The target is an acyl carrier protein from Actinomadura.

Target sequence: MDGGQAHKLVAQAIERLTPDVDLGTLDDQADLRDELALDSIDFLVFVDMIGKQVGHLIQEYDYPVLTTVGGCVDYLQEQGSGSYVHTWS

Starting nanobody, numbered sequentially rather than by an antibody scheme: QVKLEESGGGSVQAGGSLRLSCAASGHISSLYVMGWFRQVPGKEREGVARILSRLGATWYADSVRDRFTISQDNAKNTVYLQMNSLKLEDTAIYYCTLVNIDDDYSYRSPPVWGQGTQVTVSS

A model of the two together, with the target as the first chain:
């Protein structure tokens, strides 16, 4: 998916966790857990939301990428594109 | 209402292992988080490990990462905490918890707490 779609999905996920937050005020590189005061359940739910968008369980080694808006957008663009089949041609 | 039955606590020497179990019954949603907090008397409860049902995403406190492993048997609504390489600072009361979550993530129940299980690590 493109960056605009990815950003929209990330914004929707954050809004479900913390509906009072204005994403326009968040630095794309700020740690979401700190900025939004997410506890461990909030983060697991966030990971589940992203996992449903990409269609699989997100591995723990990818969690550090998902701690920022920019990282989530990048992750969704790579996973949502699903385009590694072009390397087989 | 949700009921939690905990087991597996006890005393062990440092470097040893214990396995905790927690079985949930009652009104349990299709998506829930189970896991453990621990409390040393006079201190706040701290999270130890949690697992989200369905996909099985896990979370660990840094102090226990790579030593403790949480797992689940969804058919029995039961979670297990394998505690290896136990240290003196792991001594605490361990409380099983469950949180029900709506499938659209719009609701998160208050946590349900187990009765607590003493884990004592000695030198």

Nothing here is measured; every structure and every effect is a computed prediction.

## Candidate 1: D104→I

The binder substitution D104→I, in CDR3, likely disfavors complex formation. In the starting design, the backbone of D104 hydrogen-bonds to target R16. Isoleucine could in principle make the same bond, but the candidate cannot be placed reliably on the target, so the cause is uncertain. The starting design remains the parent, the best design so far.

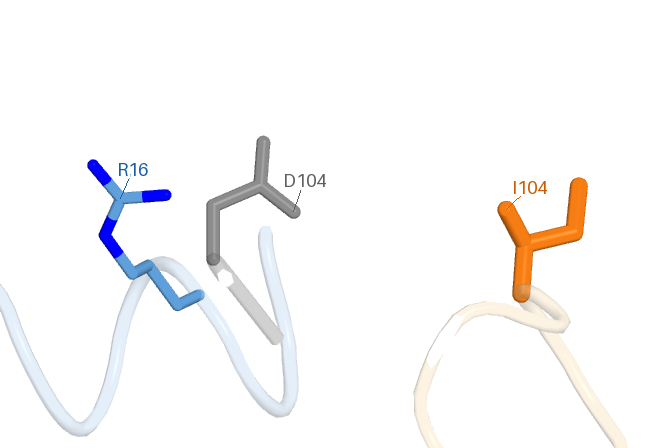
D104→I laid onto the parent's pose near target R16, with the old side chain gray, the new one orange and the target blue. Here and below, any dashes link polar atoms that lie close in one sampled model; a bond that most other predictions lack is treated as absent in the text.

## Candidate 2: R50→Y and L52→W

No effect on affinity is expected from R50→Y with L52→W, both in CDR2. Tyrosine gives up arginine's hydrogen bond to target S40 but rests against S40 and I41. Tryptophan adds contact with target L44 and V45 and a hydrogen bond to D48. Gains and losses may cancel, and the parent stays.

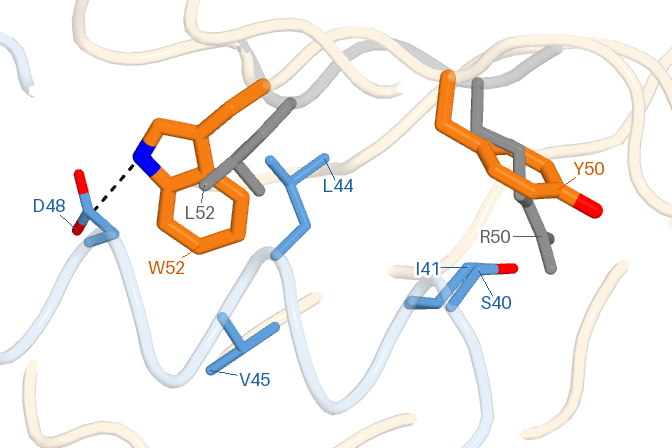
R50→Y and L52→W beside target S40, I41, L44, V45 and D48.

## Candidate 3: L52→I

For L52→I, the predicted outcome is a gain of affinity. Leucine lies against target D48, whereas isoleucine also reaches V45 on the same helix, as binder I101 now does. Branching closer to the backbone probably fits this nonpolar spot better. The candidate becomes the parent.

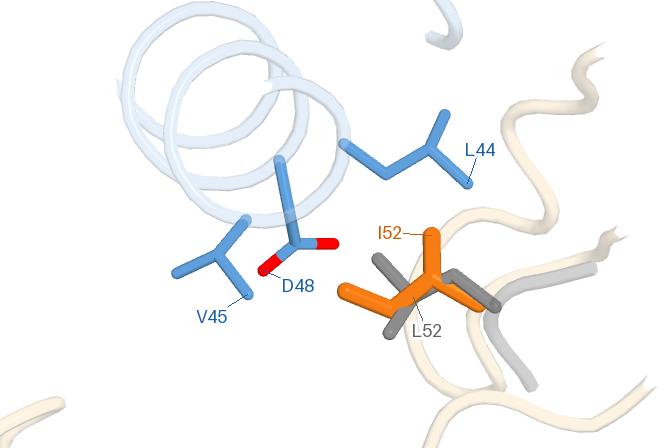
L52→I with target L44, V45 and D48.

## Candidate 4: S109→R

Under S109→R, in CDR3, modelled binding is worse. Neither side chain keeps a steady contact with the target, but the binder shifts, and its I52 leaves target V45 and D48. The harm appears to be indirect, and serine is retained.

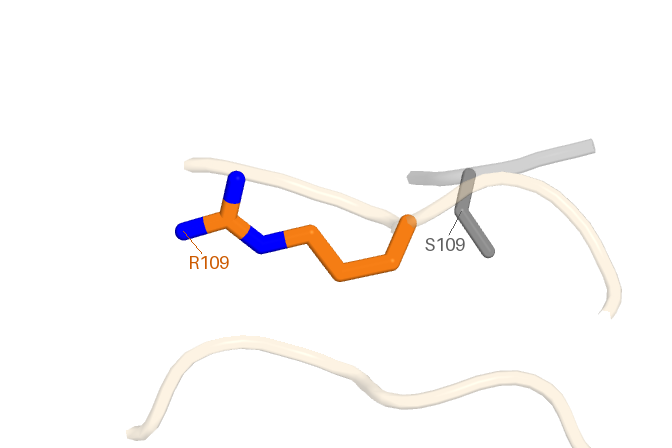
S109→R, with no target residue close enough to draw.

## Candidate 5: I52→N and L55→Q

Together, I52→N and L55→Q yield a binder predicted to grip the target about as firmly as the parent. Asparagine trades packing against target V45 and D48 for a hydrogen bond to the L44 backbone. Glutamine, also in CDR2, leaves target D48 and G51, lies against V47 and L57, and bonds to the backbone of H56 and I58. These bonds may offset the losses, which include the salt bridge from binder R65 to target E60. Neither substitution is kept.

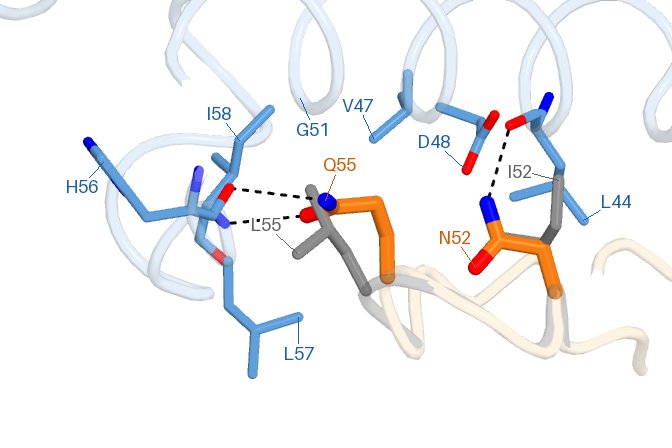
I52→N and L55→Q, with the parent laid onto the new pose, near target L44, V47, D48, H56, L57 and I58.

## Candidate 6: R54→D and T58→V

Once R54→D and T58→V are made in CDR2, the computed interaction is strengthened. Arginine pairs with target D48 but sits near the positive K52; aspartate instead forms a salt bridge with K52 while sitting near the negative D48. Binder L55 and Y105 also gain contacts with that lysine, and position 58 keeps its backbone bond to target Y63. Better accommodation of the lysine is a plausible cause, though neither substitution is tested alone. Both pass into the new parent.

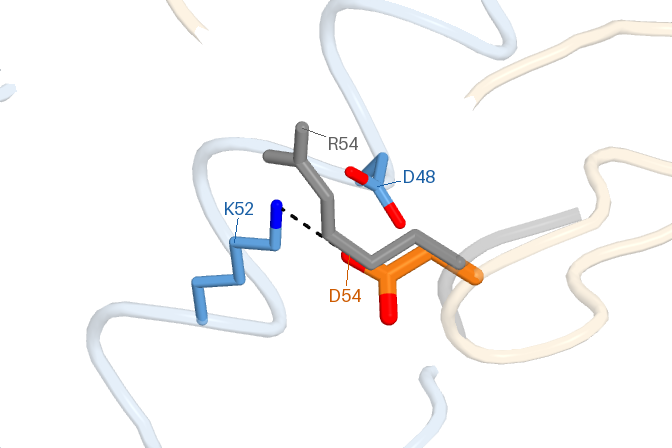
R54→D beside target D48 and K52.

## Candidate 7: I52→L

The reversion I52→L likely disfavors complex formation. Leucine keeps target D48 but contacts L44 in place of V45, and binder I101 loses V45 too. This mirrors candidate 3, supporting the inference that isoleucine's advantage over leucine lies in covering that valine. Isoleucine stays.

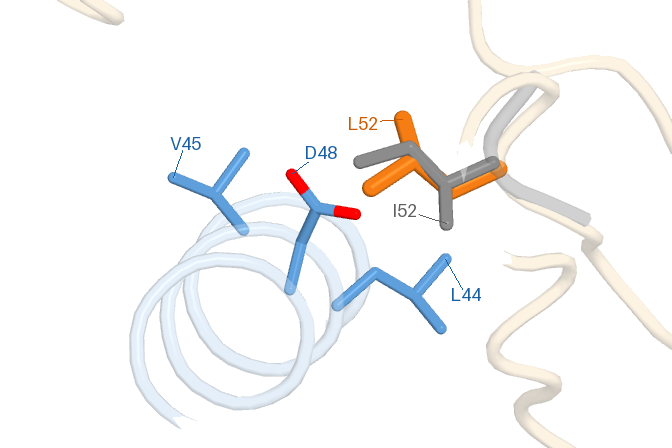
I52→L with target L44, V45 and D48.

## Candidate 8: V33→Q and L55→I

The expected effect of V33→Q with L55→I on affinity is strongly detrimental. In CDR1, glutamine keeps valine's contact with target I41, bonds to its backbone and reaches L44. Isoleucine exchanges target G51 and K52 for D48. Meanwhile binder R50 loses its bond to target S40, and binder I52 and I101 both lose target V45. The new bond apparently cannot repay this disruption, and the parent stands.

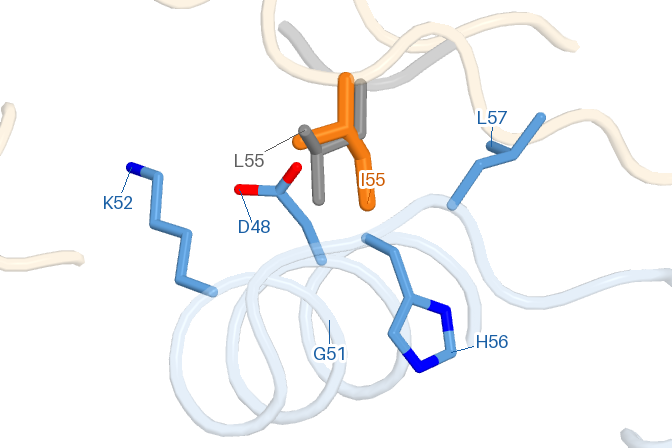
L55→I among target D48, G51, K52, H56 and L57.

## Candidate 9: I101→P

For I101→P, in CDR3, the prediction is a large loss of affinity. Isoleucine rests on target V45, while the proline candidate has no dependable placement. Proline may both remove that packing and constrain the loop's backbone. It is not adopted.

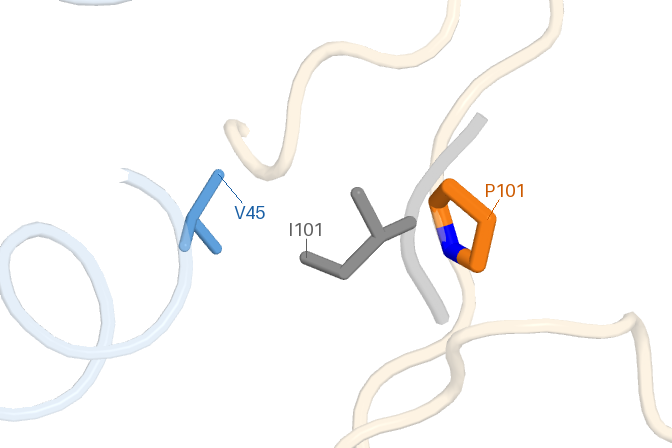
I101→P laid onto the parent's pose beside target V45.

## Candidate 10: V58→I

Under V58→I, binding is predicted to be worse. Both residues hydrogen-bond through their backbone to target Y63, so the contacts do not explain the cost of the extra carbon. Valine is retained.

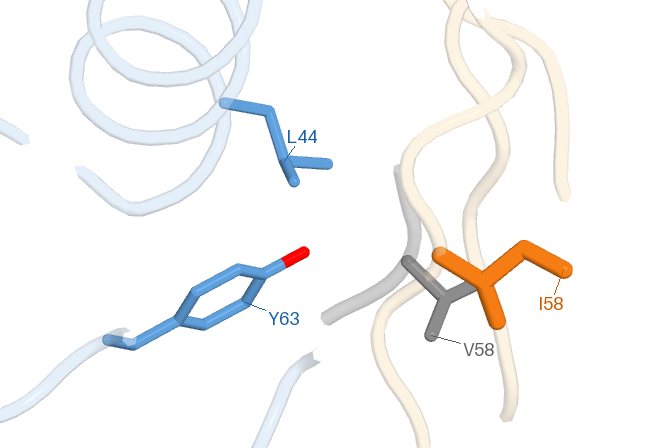
V58→I near target L44 and Y63.

## Candidate 11: G56→R

G56→R yields a binder expected to hold the target far less firmly than the parent. This CDR2 glycine only grazes target L57. Arginine reaches target D48, but binder D54 loses its packing there, and binder L55 parts from target G51 and K52. The loop may need glycine's small size or backbone freedom, and glycine stays.

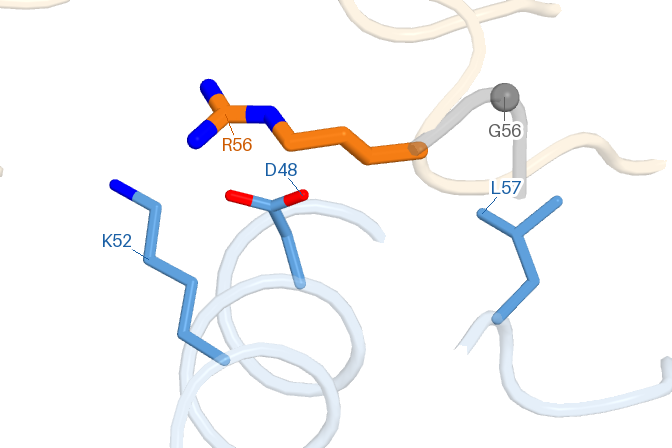
G56→R with target D48, K52 and L57.

## Candidate 12: I52→T and L55→W

Once I52→T and L55→W are made, the modelled interaction is undermined. The smaller, more polar threonine contacts target L44 instead of V45 and D48. Tryptophan leaves target G51 and extends to target G55 and H56. Its wider reach may not replace the lost helix packing, though the two effects cannot be separated. The parent is unchanged.

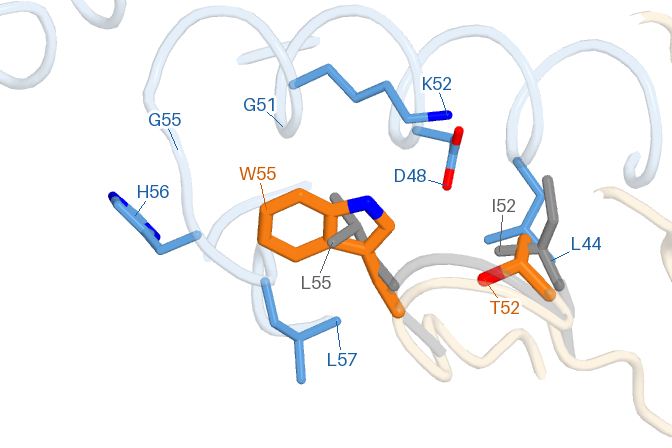
I52→T and L55→W beside target L44, D48, G51, K52, G55, H56 and L57.

## Candidate 13: V33→T and Y105→I

V33→T with Y105→I likely disfavors complex formation strongly. In CDR3, Y105 lies against target V45, D48, M49 and W88 and hydrogen-bonds to D48 and K52; isoleucine contacts only target Q12. Threonine loses valine's hold on target I41, and the binder shifts. Losing tyrosine's ring and hydroxyl is a plausible cause, but threonine may contribute. Both substitutions are dropped.

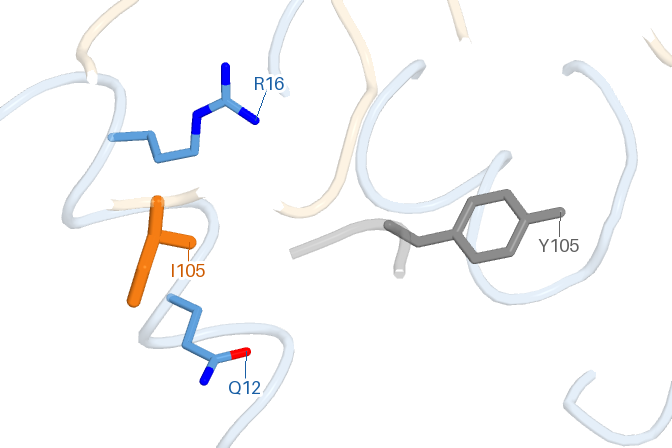
Y105→I, with the parent laid onto the new pose, near target Q12 and R16.

## Candidate 14: L55→I

The expected effect of L55→I alone on affinity is detrimental. Isoleucine keeps target G51 and L57 and gains D48 but loses K52, so leucine's shape seems the better fit, and it stays. The decline is smaller than in candidate 8, suggesting that V33→Q adds harm there.

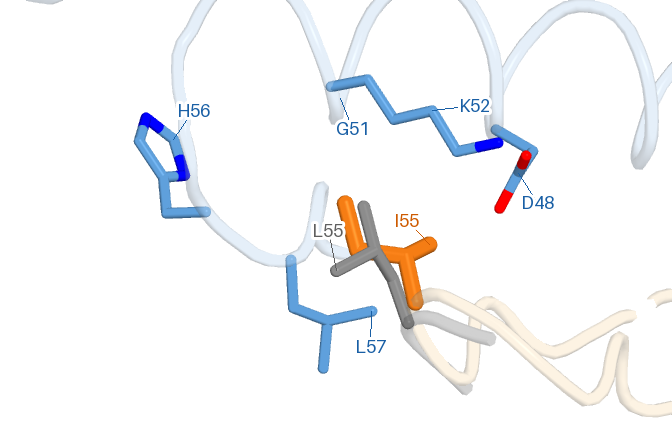
L55→I beside target D48, G51, K52, H56 and L57.

## Candidate 15: L55→I and A57→Q

For L55→I with A57→Q, the predicted outcome is a loss of affinity. Here isoleucine retains target K52, so losing that contact cannot explain every setback at position 55. Where alanine only brushes the target, glutamine presses against target L44, V47, D48, L57 and I58 and bonds to the I58 backbone. Binder W59, V99 and Y105 each lose a contact, perhaps through crowding. The parent stands.

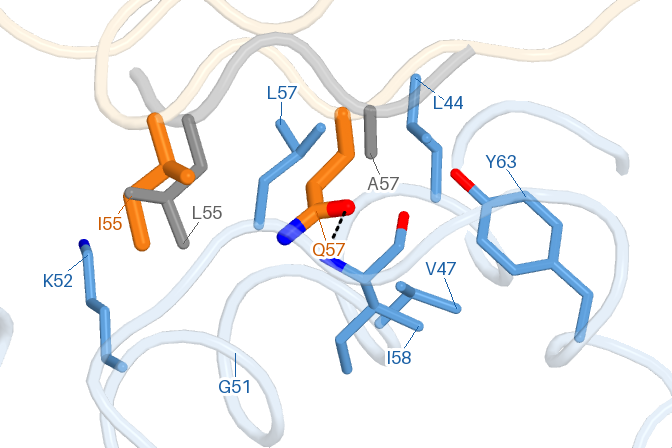
L55→I and A57→Q among target L44, V47, G51, K52, L57, I58 and Y63.

## Candidate 16: L31→I and V99→D

Under L31→I in CDR1 and V99→D in CDR3, computed binding is better. Position 31 remains peripheral, skimming target D48 and now K52, while aspartate lies against target I41 as valine does in the parent. These contacts neither explain the gain nor assign it to one substitution. Both are carried forward.

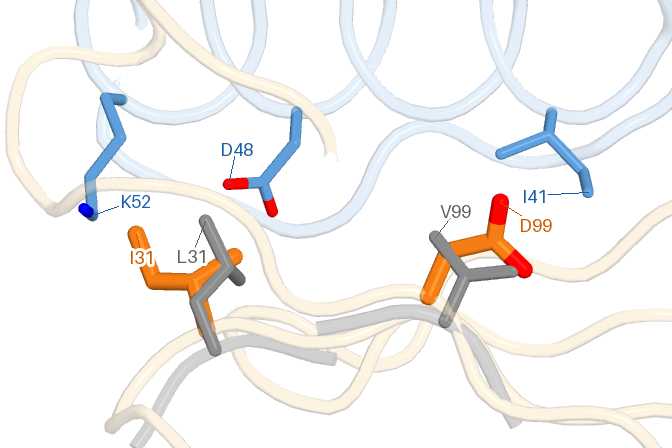
L31→I and V99→D with target I41, D48 and K52.

## Candidate 17: D54→R and D99→K

D54→R with D99→K yields a binder predicted to grip far less firmly than the parent. Arginine pairs with target D48 but again faces the like charge of K52, which binder L55 no longer contacts. The new lysine stays against target I41, while binder R108 loses both that residue and its salt bridge to target D39. Added positive charge may disturb both sites. Neither substitution is kept.

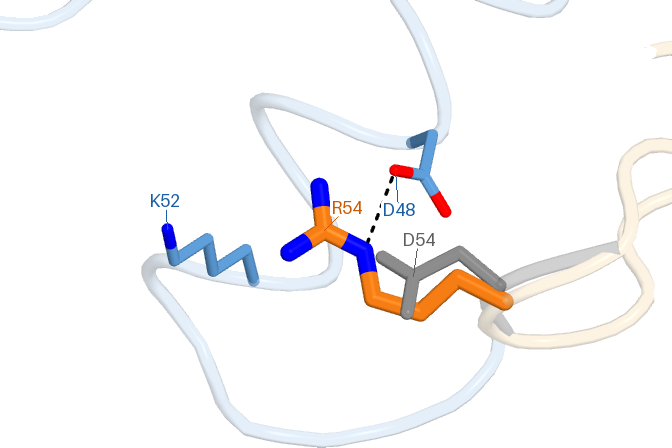
D54→R near target D48 and K52.

## The resulting design

The best design carries L31→I, L52→I, R54→D, T58→V and V99→D. It has a confidently modelled interface and is predicted to bind far better than the start.

Final sequence: QVKLEESGGGSVQAGGSLRLSCAASGHISSIYVMGWFRQVPGKEREGVARIISDLGAVWYADSVRDRFTISQDNAKNTVYLQMNSLKLEDTAIYYCTLDNIDDDYSYRSPPVWGQGTQVTVSS

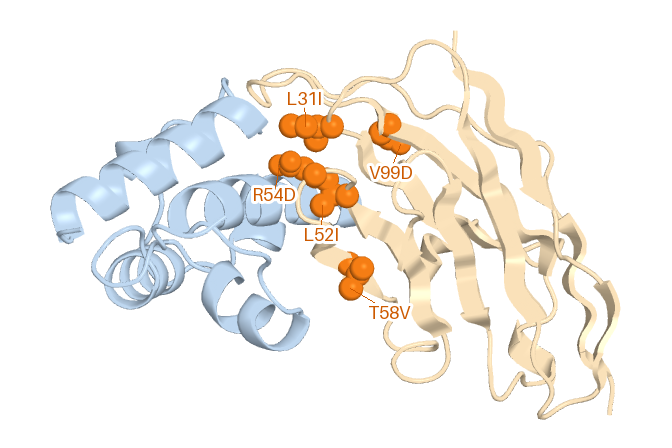
The whole final complex, with the target pale blue, the binder pale orange and side chains that differ from the start as orange spheres.

The predictions favor a binder that covers the target's helical I41, L44 and V45 with well-fitted nonpolar side chains: V33, W59, and isoleucines at 52 and 101. Binder L55 extends this cover to target G51, K52 and L57, and Y105 combines aromatic packing with hydrogen bonds. Position 58 bonds through its backbone, with valine preferred to isoleucine.

Around this core, the favored charges match locally: binder D54 with target K52, binder R65 with target E60, and binder R108 with target D39 and D42. Binder I31 and D99 are favored as a pair.

The predictions argue against isoleucine at binder positions 55 or 104, arginine at 56 or 109, proline at 101, and positive charges at 54 and 99 together. Extra contacts from a larger side chain offer no assurance of better predicted binding, especially when its neighbors lose theirs.